How can a binder grip a largely helical surface where leucines and prolines lie among histidines and charged side chains? It has to cover the nonpolar patches without leaving buried polar groups short of partners. That is the problem at this site on the target, a nuclear transport factor 2 family protein from Ferrimonas, and the binder is a nanobody (VHH).

Target: MSPTPQVAHVDPAALLLRRFVALYQQLDHGQLHRLGEVYHPQISFIDPLHRVEGLPALTHYFDGLYRRLKQCRVQIHDQLVQGDQAALYWTMEFNHPSLNHGDTVRLEGHSHLKFGALIHYHRDYFDAGQMLYEQLPLLGSVIRRVKLRVAP

Starting nanobody: EVQLLESGGGEVQPGGSLRLSCAASGFTFSDNYMSWYRQAPGKQREWVSTISPDGSTSYAESVKGRFTISRDNAKNTLYLQMSSLRAEDTAVYYCATYIPDSPGPFSPYGKDYWGQGTLVTVKP

Modelled complex:
Amino acid sequence: MSPTPQVAHVDPAALLLRRFVALYQQLDHGQLHRLGEVYHPQISFIDPLHRVEGLPALTHYFDGLYRRLKQCRVQIHDQLVQGDQAALYWTMEFNHPSLNHGDTVRLEGHSHLKFGALIHYHRDYFDAGQMLYEQLPLLGSVIRRVKLRVAP
Amino acid sequence: EVQLLESGGGEVQPGGSLRLSCAASGFTFSDNYMSWYRQAPGKQREWVSTISPDGSTSYAESVKGRFTISRDNAKNTLYLQMSSLRAEDTAVYYCATYIPDSPGPFSPYGKDYWGQGTLVTVKP
């Protein structure tokens, strides 16, 4: 049996996770209109910086994060699935002109998903110190708050 | 003040068509992702379709090929063209958006806005 599900229509959870992995590995500013394909309208999304509730808010949040990224790639290389939950382990590589002299920035993390027919809980875990050293746009809301405080 | 006003709902026979409109005001319509959702009696609200500021679209699998989302930024109006309607499409349809508290793409704070909804009934 192939480790990649060929008969996803037999297992709805496997189908959902396959769609999620495919979308997330191609996620960039141009794909954010597709989040409803995998996320429940009342999705609860959490990362080290913010808690975001609802699909419209999540779309806006990701729009802000991905707008400035160049050459963003997400590779999901391991997953553990049990019942209606999953853990996905990933590497994110991207370029930003103001970071690492324009060279590729690499961030490792993992996601905890809870789902039914769609994903209703998604929590990202990553090393915030690694992100701060490289000043990634994922800290954009914090950076923007600082910039707003120093502006007139 | 932000307002979203849906219209165009009604009763139709299976296989019929309807066009829904959502008139928007109180925010910069052209900058925002706009979405349609629906809620059938006794069910949770479900996502139907989203259109980006630049016009890119996506659809729930249950409506793909039958519904078309569009926007007219000059008229601040969102549309949903529905065709080949089925009984399971019976629902109250809502347009929705998220508007940040402050300008800029990195503001995580803001509020969801939803219209009052328009009822679509597909009769047997």
């Amino acid at each position: 049996m192939s480790p990649t599900p060929q008969v996803a229509h037999v297992d709805p959870a496997a189908l959902l996770l396959r769609r999620f992995v495919a979308l997330y590995q191609q996620l960039d500013h141009g794909q954010l209109h597709r989040l409803g394909e995998v996320y429940h309208p009342q999705i609860s999304f959490i990362d080290p910086l913010h808690r975001v509730e609802g699909l419209p808010a999540l779309t806006h949040y990701f729009d802000g994060l991905y707008r400035r990224l160049k050459q963003c790639r997400v590779q999901i290389h391991d997953q553990l699935v049990q019942g209606d939950q999953a853990a996905l382990y990933w590497t994110m590589e991207f370029n930003h002109p103001s970071l690492n002299h324009g060279d590729t920035v690499r961030l490792e993390g993992h996601s905890h998903l809870k789902f039914g027919a769609l994903i209703h809980y998604h929590r990202d875990y990553f090393d915030a110190g690694q992100m701060l050293y490289e000043q990634l746009p994922l800290l954009g809301s914090v950076i923007r708050r600082v910039k707003l405080r120093v502006a007139p | 003040e932000v307002q979203l006003l849906e219209s165009g709902g009604g009763e139709v026979q299976p296989g019929g068509s309807l066009r829904l409109s959502c008139a928007a005001s109180g925010f910069t319509f052209s900058d925002n992702y706009m979405s349609w959702y629906r809620q059938a009696p006794g069910k949770q609200r479900e996502w139907v379709s989203t259109i980006s500021p630049d016009g890119s679209t996506s659809y729930a699998e249950s409506v793909k090929g039958r519904f078309t989302i569009s926007r007219d930024n000059a008229k601040n109006t969102l549309y949903l063209q529905m065709s080949s309607l089925r009984a399971e499409d019976t629902a109250v349809y809502y347009c929705a958006t998220y508007i940040p508290d402050s300008p800029g793409p990195f503001s995580p704070y803001g509020k969801d806005y939803w219209g009052q909804g328009t009822l679509v009934t597909v009769k047997p």

All structures and binding effects here are model predictions, and experiments might show otherwise. Numbering runs sequentially along each chain, without an antibody scheme. Each variant is compared with the baseline, the best design so far, and its replacements are carried forward only where stated.

## Variant 1: P108G

Is the P108G variant predicted to bind more or less avidly than the starting design?

Prediction: Far less avidly. Pro108, in the binder's CDR3 loop, rests against target His50 and Tyr61; with glycine, no reliable binding arrangement emerges. Removing the ring probably costs both contact surface and loop stiffness.

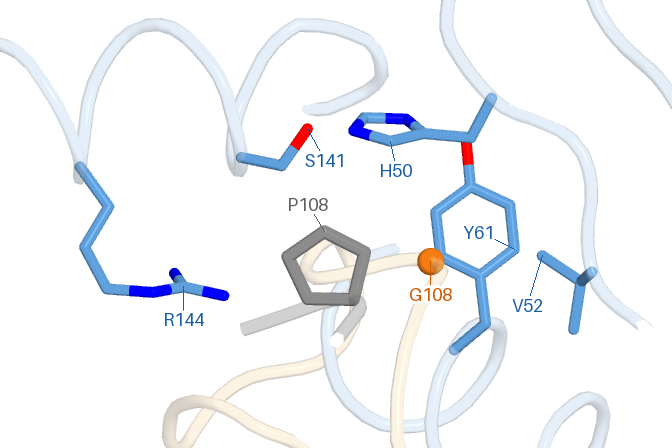
P108G overlaid on the baseline pose near target His50, Val52 and Tyr61, with the old side chain gray, the new residue orange and the target's residues blue. In every panel, a dashed line is a polar contact in that particular model; only those that persist from model to model count as bonds in the text.

## Variant 2: Y98F and S107D

Are Y98F and S107D together likely to strengthen binding?

Prediction: Yes, likely, and both enter the baseline. In CDR3, Phe98 keeps tyrosine's contacts with target Pro56, Ala57 and His60, suggesting that the hydroxyl is dispensable. Binder residue 107 only grazes His60 before and after, while binder Tyr109 gains contact with target His50. Neither replacement can be credited alone.

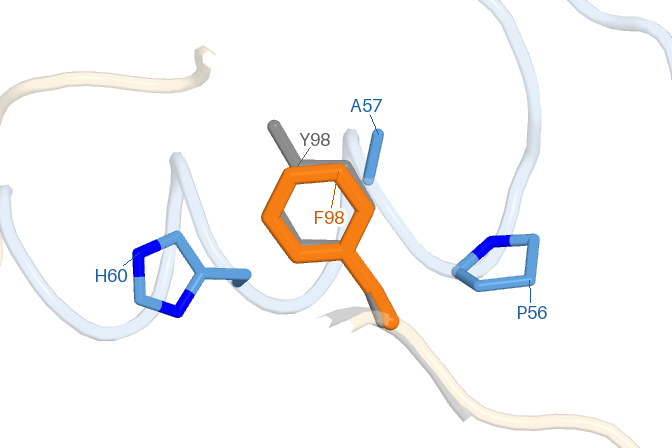
Y98F beside target Pro56, Ala57 and His60.

## Variant 3: T50F

Suppose T50F is present. Is the nanobody expected to become a poorer binder?

Prediction: Yes, a much poorer one. Thr50 in CDR2 lies against target His33, and the phenylalanine variant cannot be placed with confidence. The ring is probably too bulky for this space.

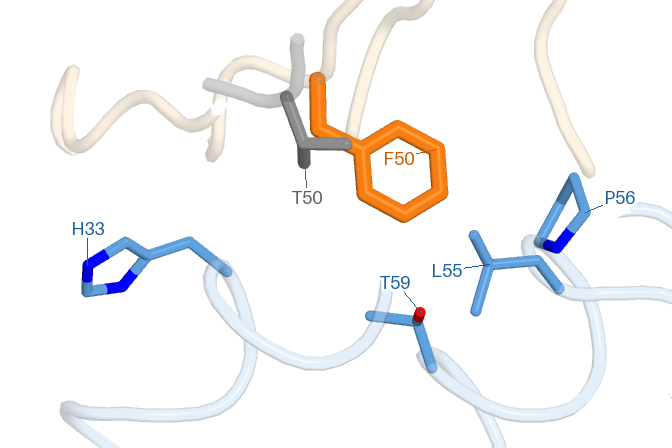
T50F with target His33, Leu55, Pro56 and Thr59.

## Variant 4: Y33T and P108L

Up, down or flat: modelled binding after Y33T and P108L?

Prediction: Sharply down. Tyr33 in CDR1 touches target Leu32, His33 and Thr59 and hydrogen-bonds to Asp63, while binder Pro108 now meets target His50, Val52 and Tyr61. The variant has no dependable fit. Losing either ring could be responsible.

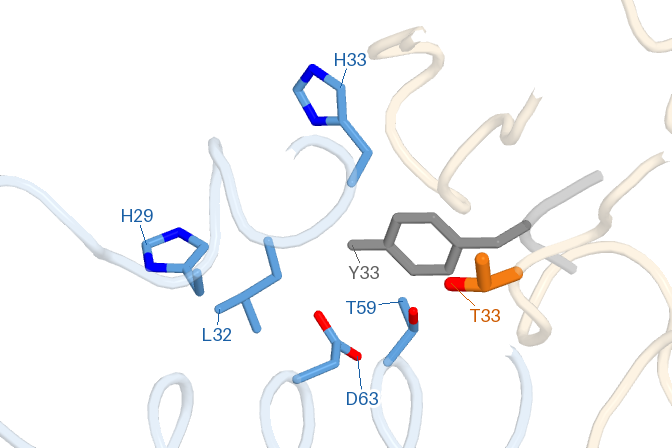
Y33T near target Leu32, His33, Thr59 and Asp63.

## Variant 5: T50S

What is the computed verdict on T50S: tighter, looser or the same?

Prediction: Much looser. Serine only brushes target His33, where threonine sits snugly, and binder Tyr33 loses its hydrogen bond to target Asp63. Since both larger and smaller replacements fare badly, position 50 appears to need a close match in size.

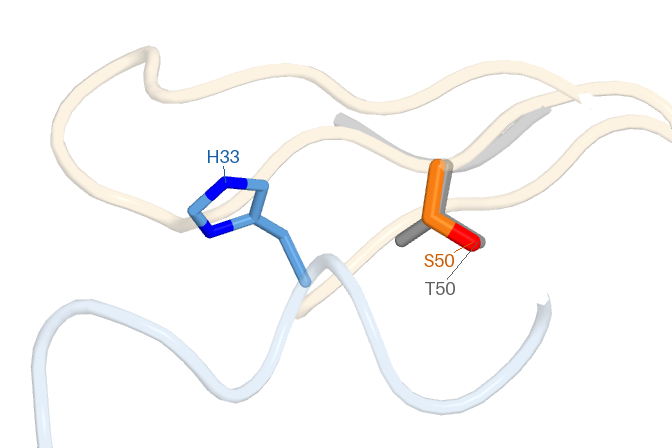
T50S beside target His33.

## Variant 6: P100V and F106D

With P100V and F106D, should we expect more or less avid binding?

Prediction: Far less avid. In the baseline's CDR3, Pro100 contacts target His60, and Phe106 contacts target His50 and Leu65. The variant yields no trustworthy complex. A carboxylate beside leucine may be costly, as may the loss of proline, but this pair cannot separate the effects.

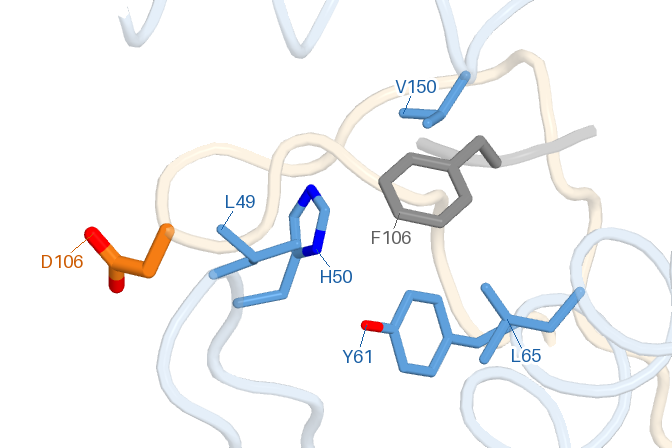
F106D overlaid on the baseline pose near target His50, Tyr61 and Leu65.

## Variant 7: S58N

Is S58N likely to strengthen binding?

Prediction: No, it probably weakens it greatly. Ser58 in CDR2 nestles against target His33 and Arg34 and hydrogen-bonds to Glu37. With asparagine, the binder's placement becomes uncertain. An amide can also donate hydrogen bonds, but its extra length may spoil the geometry.

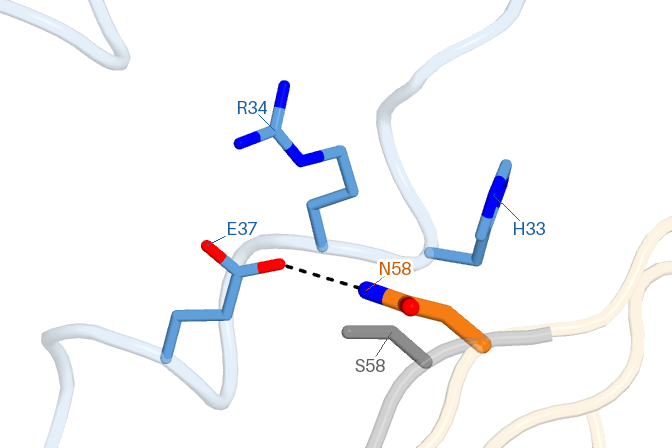
S58N with target His33, Arg34 and Glu37.

## Variant 8: S58W

Suppose the baseline carries S58W. Is it then predicted to be a poorer binder?

Prediction: Yes, far poorer. Tryptophan removes the hydroxyl that suits target Glu37, and no convincing complex forms. Its double ring probably crowds target His33 and Arg34, where serine fits.

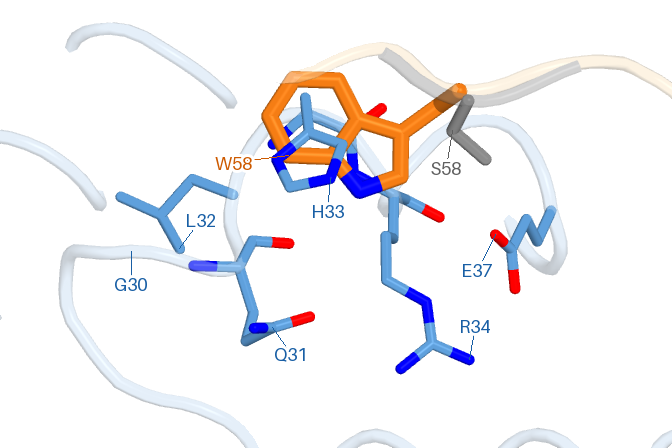
S58W overlaid on the baseline pose near target His33, Arg34 and Glu37.

## Variant 9: F98L

Does computed binding go up, go down or stay flat after F98L?

Prediction: Steeply down. Binder Phe98 covers target Pro56, Ala57 and His60, whereas the leucine variant finds no reliable placement. Tyrosine and phenylalanine both make these contacts, so a flat aromatic face seems to matter beyond hydrophobicity alone.

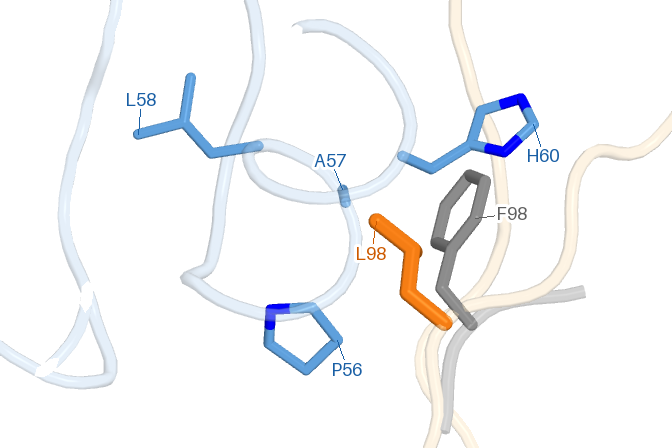
F98L overlaid on the baseline pose beside target Pro56, Ala57 and His60.

## Variant 10: N32K

Tighter, looser or the same: what is the modelled verdict on N32K?

Prediction: Tighter, and N32K joins the baseline. Neither asparagine nor lysine at this CDR1 position touches the target consistently, so the contacts do not explain the gain.

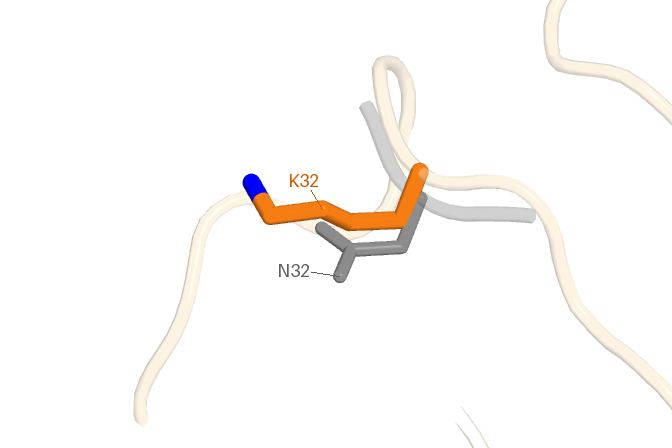
N32K, with no target residue near enough to draw.

## Variant 11: S52Y

Is the S52Y variant expected to bind more or less avidly than the baseline?

Prediction: Much less avidly. Ser52 in CDR2 only skims target His33, yet tyrosine leaves the binding arrangement unresolved. A light contact need not mean spare room, and the ring may obstruct the loop's approach.

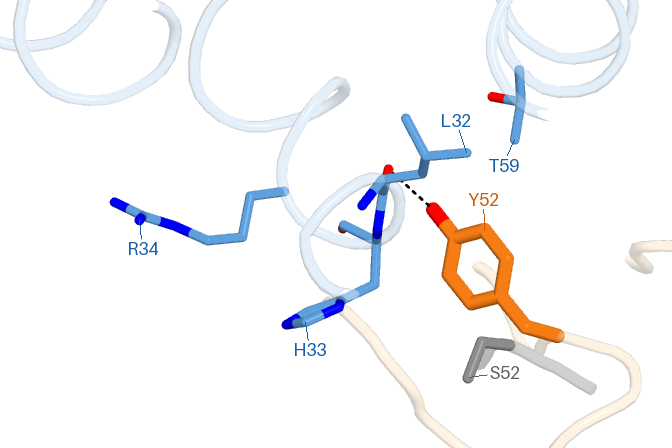
S52Y near target Leu32, His33, Arg34 and Thr59.

## Variant 12: S58E

Is stronger binding likely with S58E?

Prediction: No, much weaker binding is likely. Binder Ser58 hydrogen-bonds to target Glu37, and the glutamate variant has no dependable fit. Charge repulsion may contribute, but neutral asparagine and tryptophan also fare badly, making excess size the simpler shared explanation.

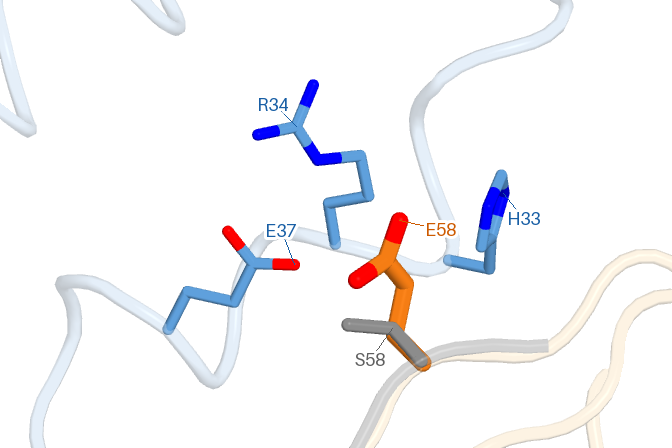
S58E overlaid on the baseline pose beside target His33, Arg34 and Glu37.

## Variant 13: Y33L

Suppose Y33L is introduced. Should we expect a poorer binder?

Prediction: Yes, by a wide margin. Leucine cannot reproduce binder Tyr33's side-chain hydrogen bonding near target Asp63, nor offer a ring to target Leu32, His33 and Thr59. Either loss may explain why no credible complex emerges.

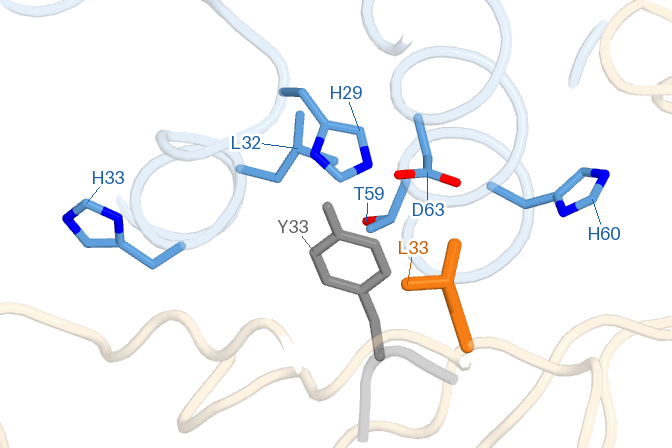
Y33L with target Leu32, His33, Thr59 and Asp63.

## Variant 14: P100V

Up, down or flat: predicted binding after P100V alone?

Prediction: Far down. Valine retains proline's contact with target His60, but binder Tyr33 loses its hydrogen bond to target Asp63. Proline may hold CDR3 in a shape that supports neighbouring contacts. Since P100V suffices for a large loss, the effect of F106D in variant 6 remains unknown.

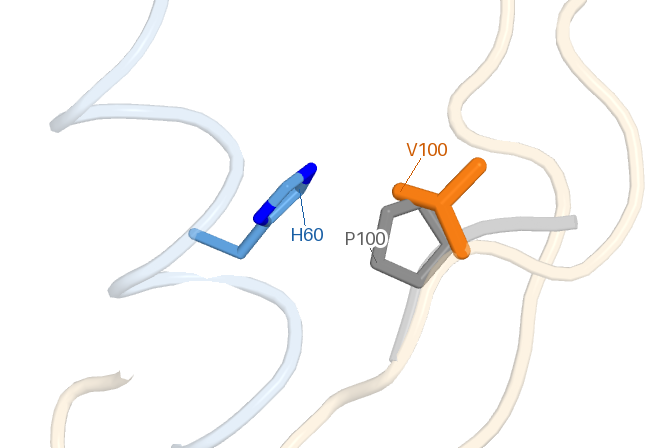
P100V beside target His60.

## Variant 15: T57N and F106I

What verdict is expected for T57N with F106I: tighter, looser or the same?

Prediction: Far looser. In the baseline, Thr57 in CDR2 makes a backbone hydrogen bond to target His33, while binder Phe106 makes one to target His50 and leans on Leu65. The variant cannot be positioned reliably. New side chains can disturb backbone geometry, but either replacement could be the cause.

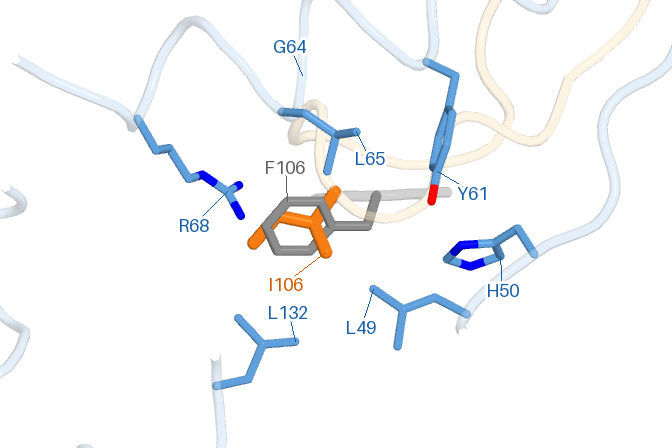
F106I overlaid on the baseline pose near target His50, Tyr61 and Leu65.

## Variant 16: D112T

Does D112T make modelled binding more or less avid?

Prediction: More avid, and D112T is carried forward. Both aspartate and threonine at this CDR3 position contact target Pro56. A neutral side chain with a methyl group plausibly suits that nonpolar ring better than a carboxylate does.

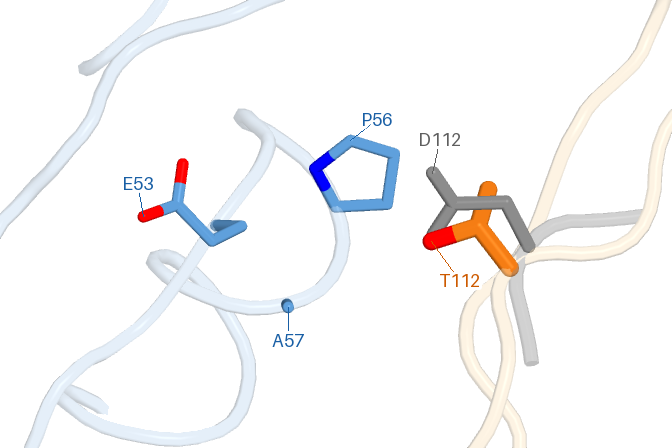
D112T with target Glu53, Pro56 and Ala57.

## Variant 17: D31K

Is D31K likely to strengthen binding?

Prediction: No, it is probably about neutral, so the baseline keeps Asp31. Neither side chain at this CDR1 position makes lasting contact with the target. Despite the result for neighbouring N32K, added positive charge does not appear to be a general benefit.

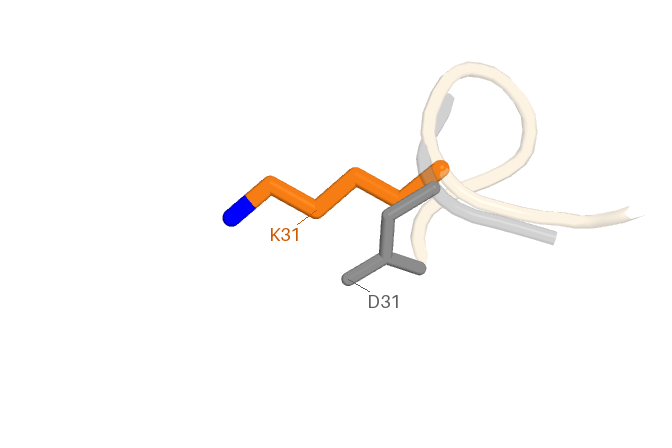
D31K, with no target residue close enough to show.

## Variant 18: Y33N

Suppose the nanobody carries Y33N. Is a poorer binder predicted?

Prediction: Yes, a far poorer one. Binder Tyr33 spans target Leu32, His33, Thr59 and Asp63, while the asparagine variant has no well-defined placement. Taken with Y33L, this suggests that neither polarity nor hydrophobicity alone replaces a long, hydroxyl-tipped aromatic side chain.

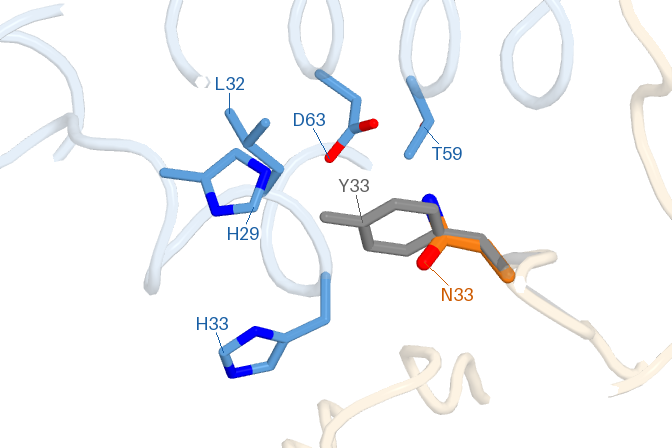
Y33N overlaid on the baseline pose near target Leu32, His33, Thr59 and Asp63.

## What the predictions favor

The best design carries N32K, Y98F, S107D and D112T. It is predicted to bind far better than the starting nanobody, with a confidently modelled interface.

Final nanobody: EVQLLESGGGEVQPGGSLRLSCAASGFTFSDKYMSWYRQAPGKQREWVSTISPDGSTSYAESVKGRFTISRDNAKNTLYLQMSSLRAEDTAVYYCATFIPDSPGPFDPYGKTYWGQGTLVTVKP

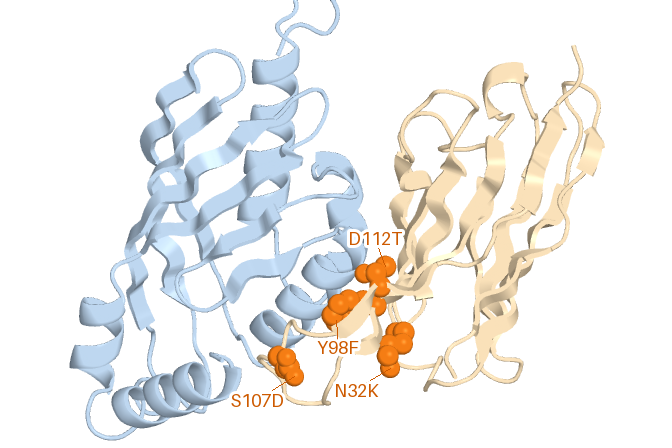
The whole final complex, with the target pale blue, the binder pale orange and the side chains that differ from the start as orange spheres.

Along the target helix from Pro56 to Asp63, the predictions favor aromatic binder residues: Tyr33 with its hydrogen bond to Asp63, and Phe98 across Pro56, Ala57 and His60. They also prefer threonine to aspartate at binder position 112, beside target Pro56, and lysine at binder position 32, for reasons the contacts leave open.

Around target His33 and Glu37, they favor small hydroxyl-bearing side chains in CDR2: Thr50, Ser52 and Ser58. In CDR3, they favor keeping Pro100 and Pro108. Binder Phe106, Tyr109, Ser56 and Thr57 and the framework's Tyr37 and Trp47 also form part of the interface, although no variant tests them individually.

The changes to avoid, according to these predictions, are enlarging binder positions 50, 52 or 58, trimming Thr50 to serine, replacing either of those two prolines, and giving up the aromatic rings at 33 and 98.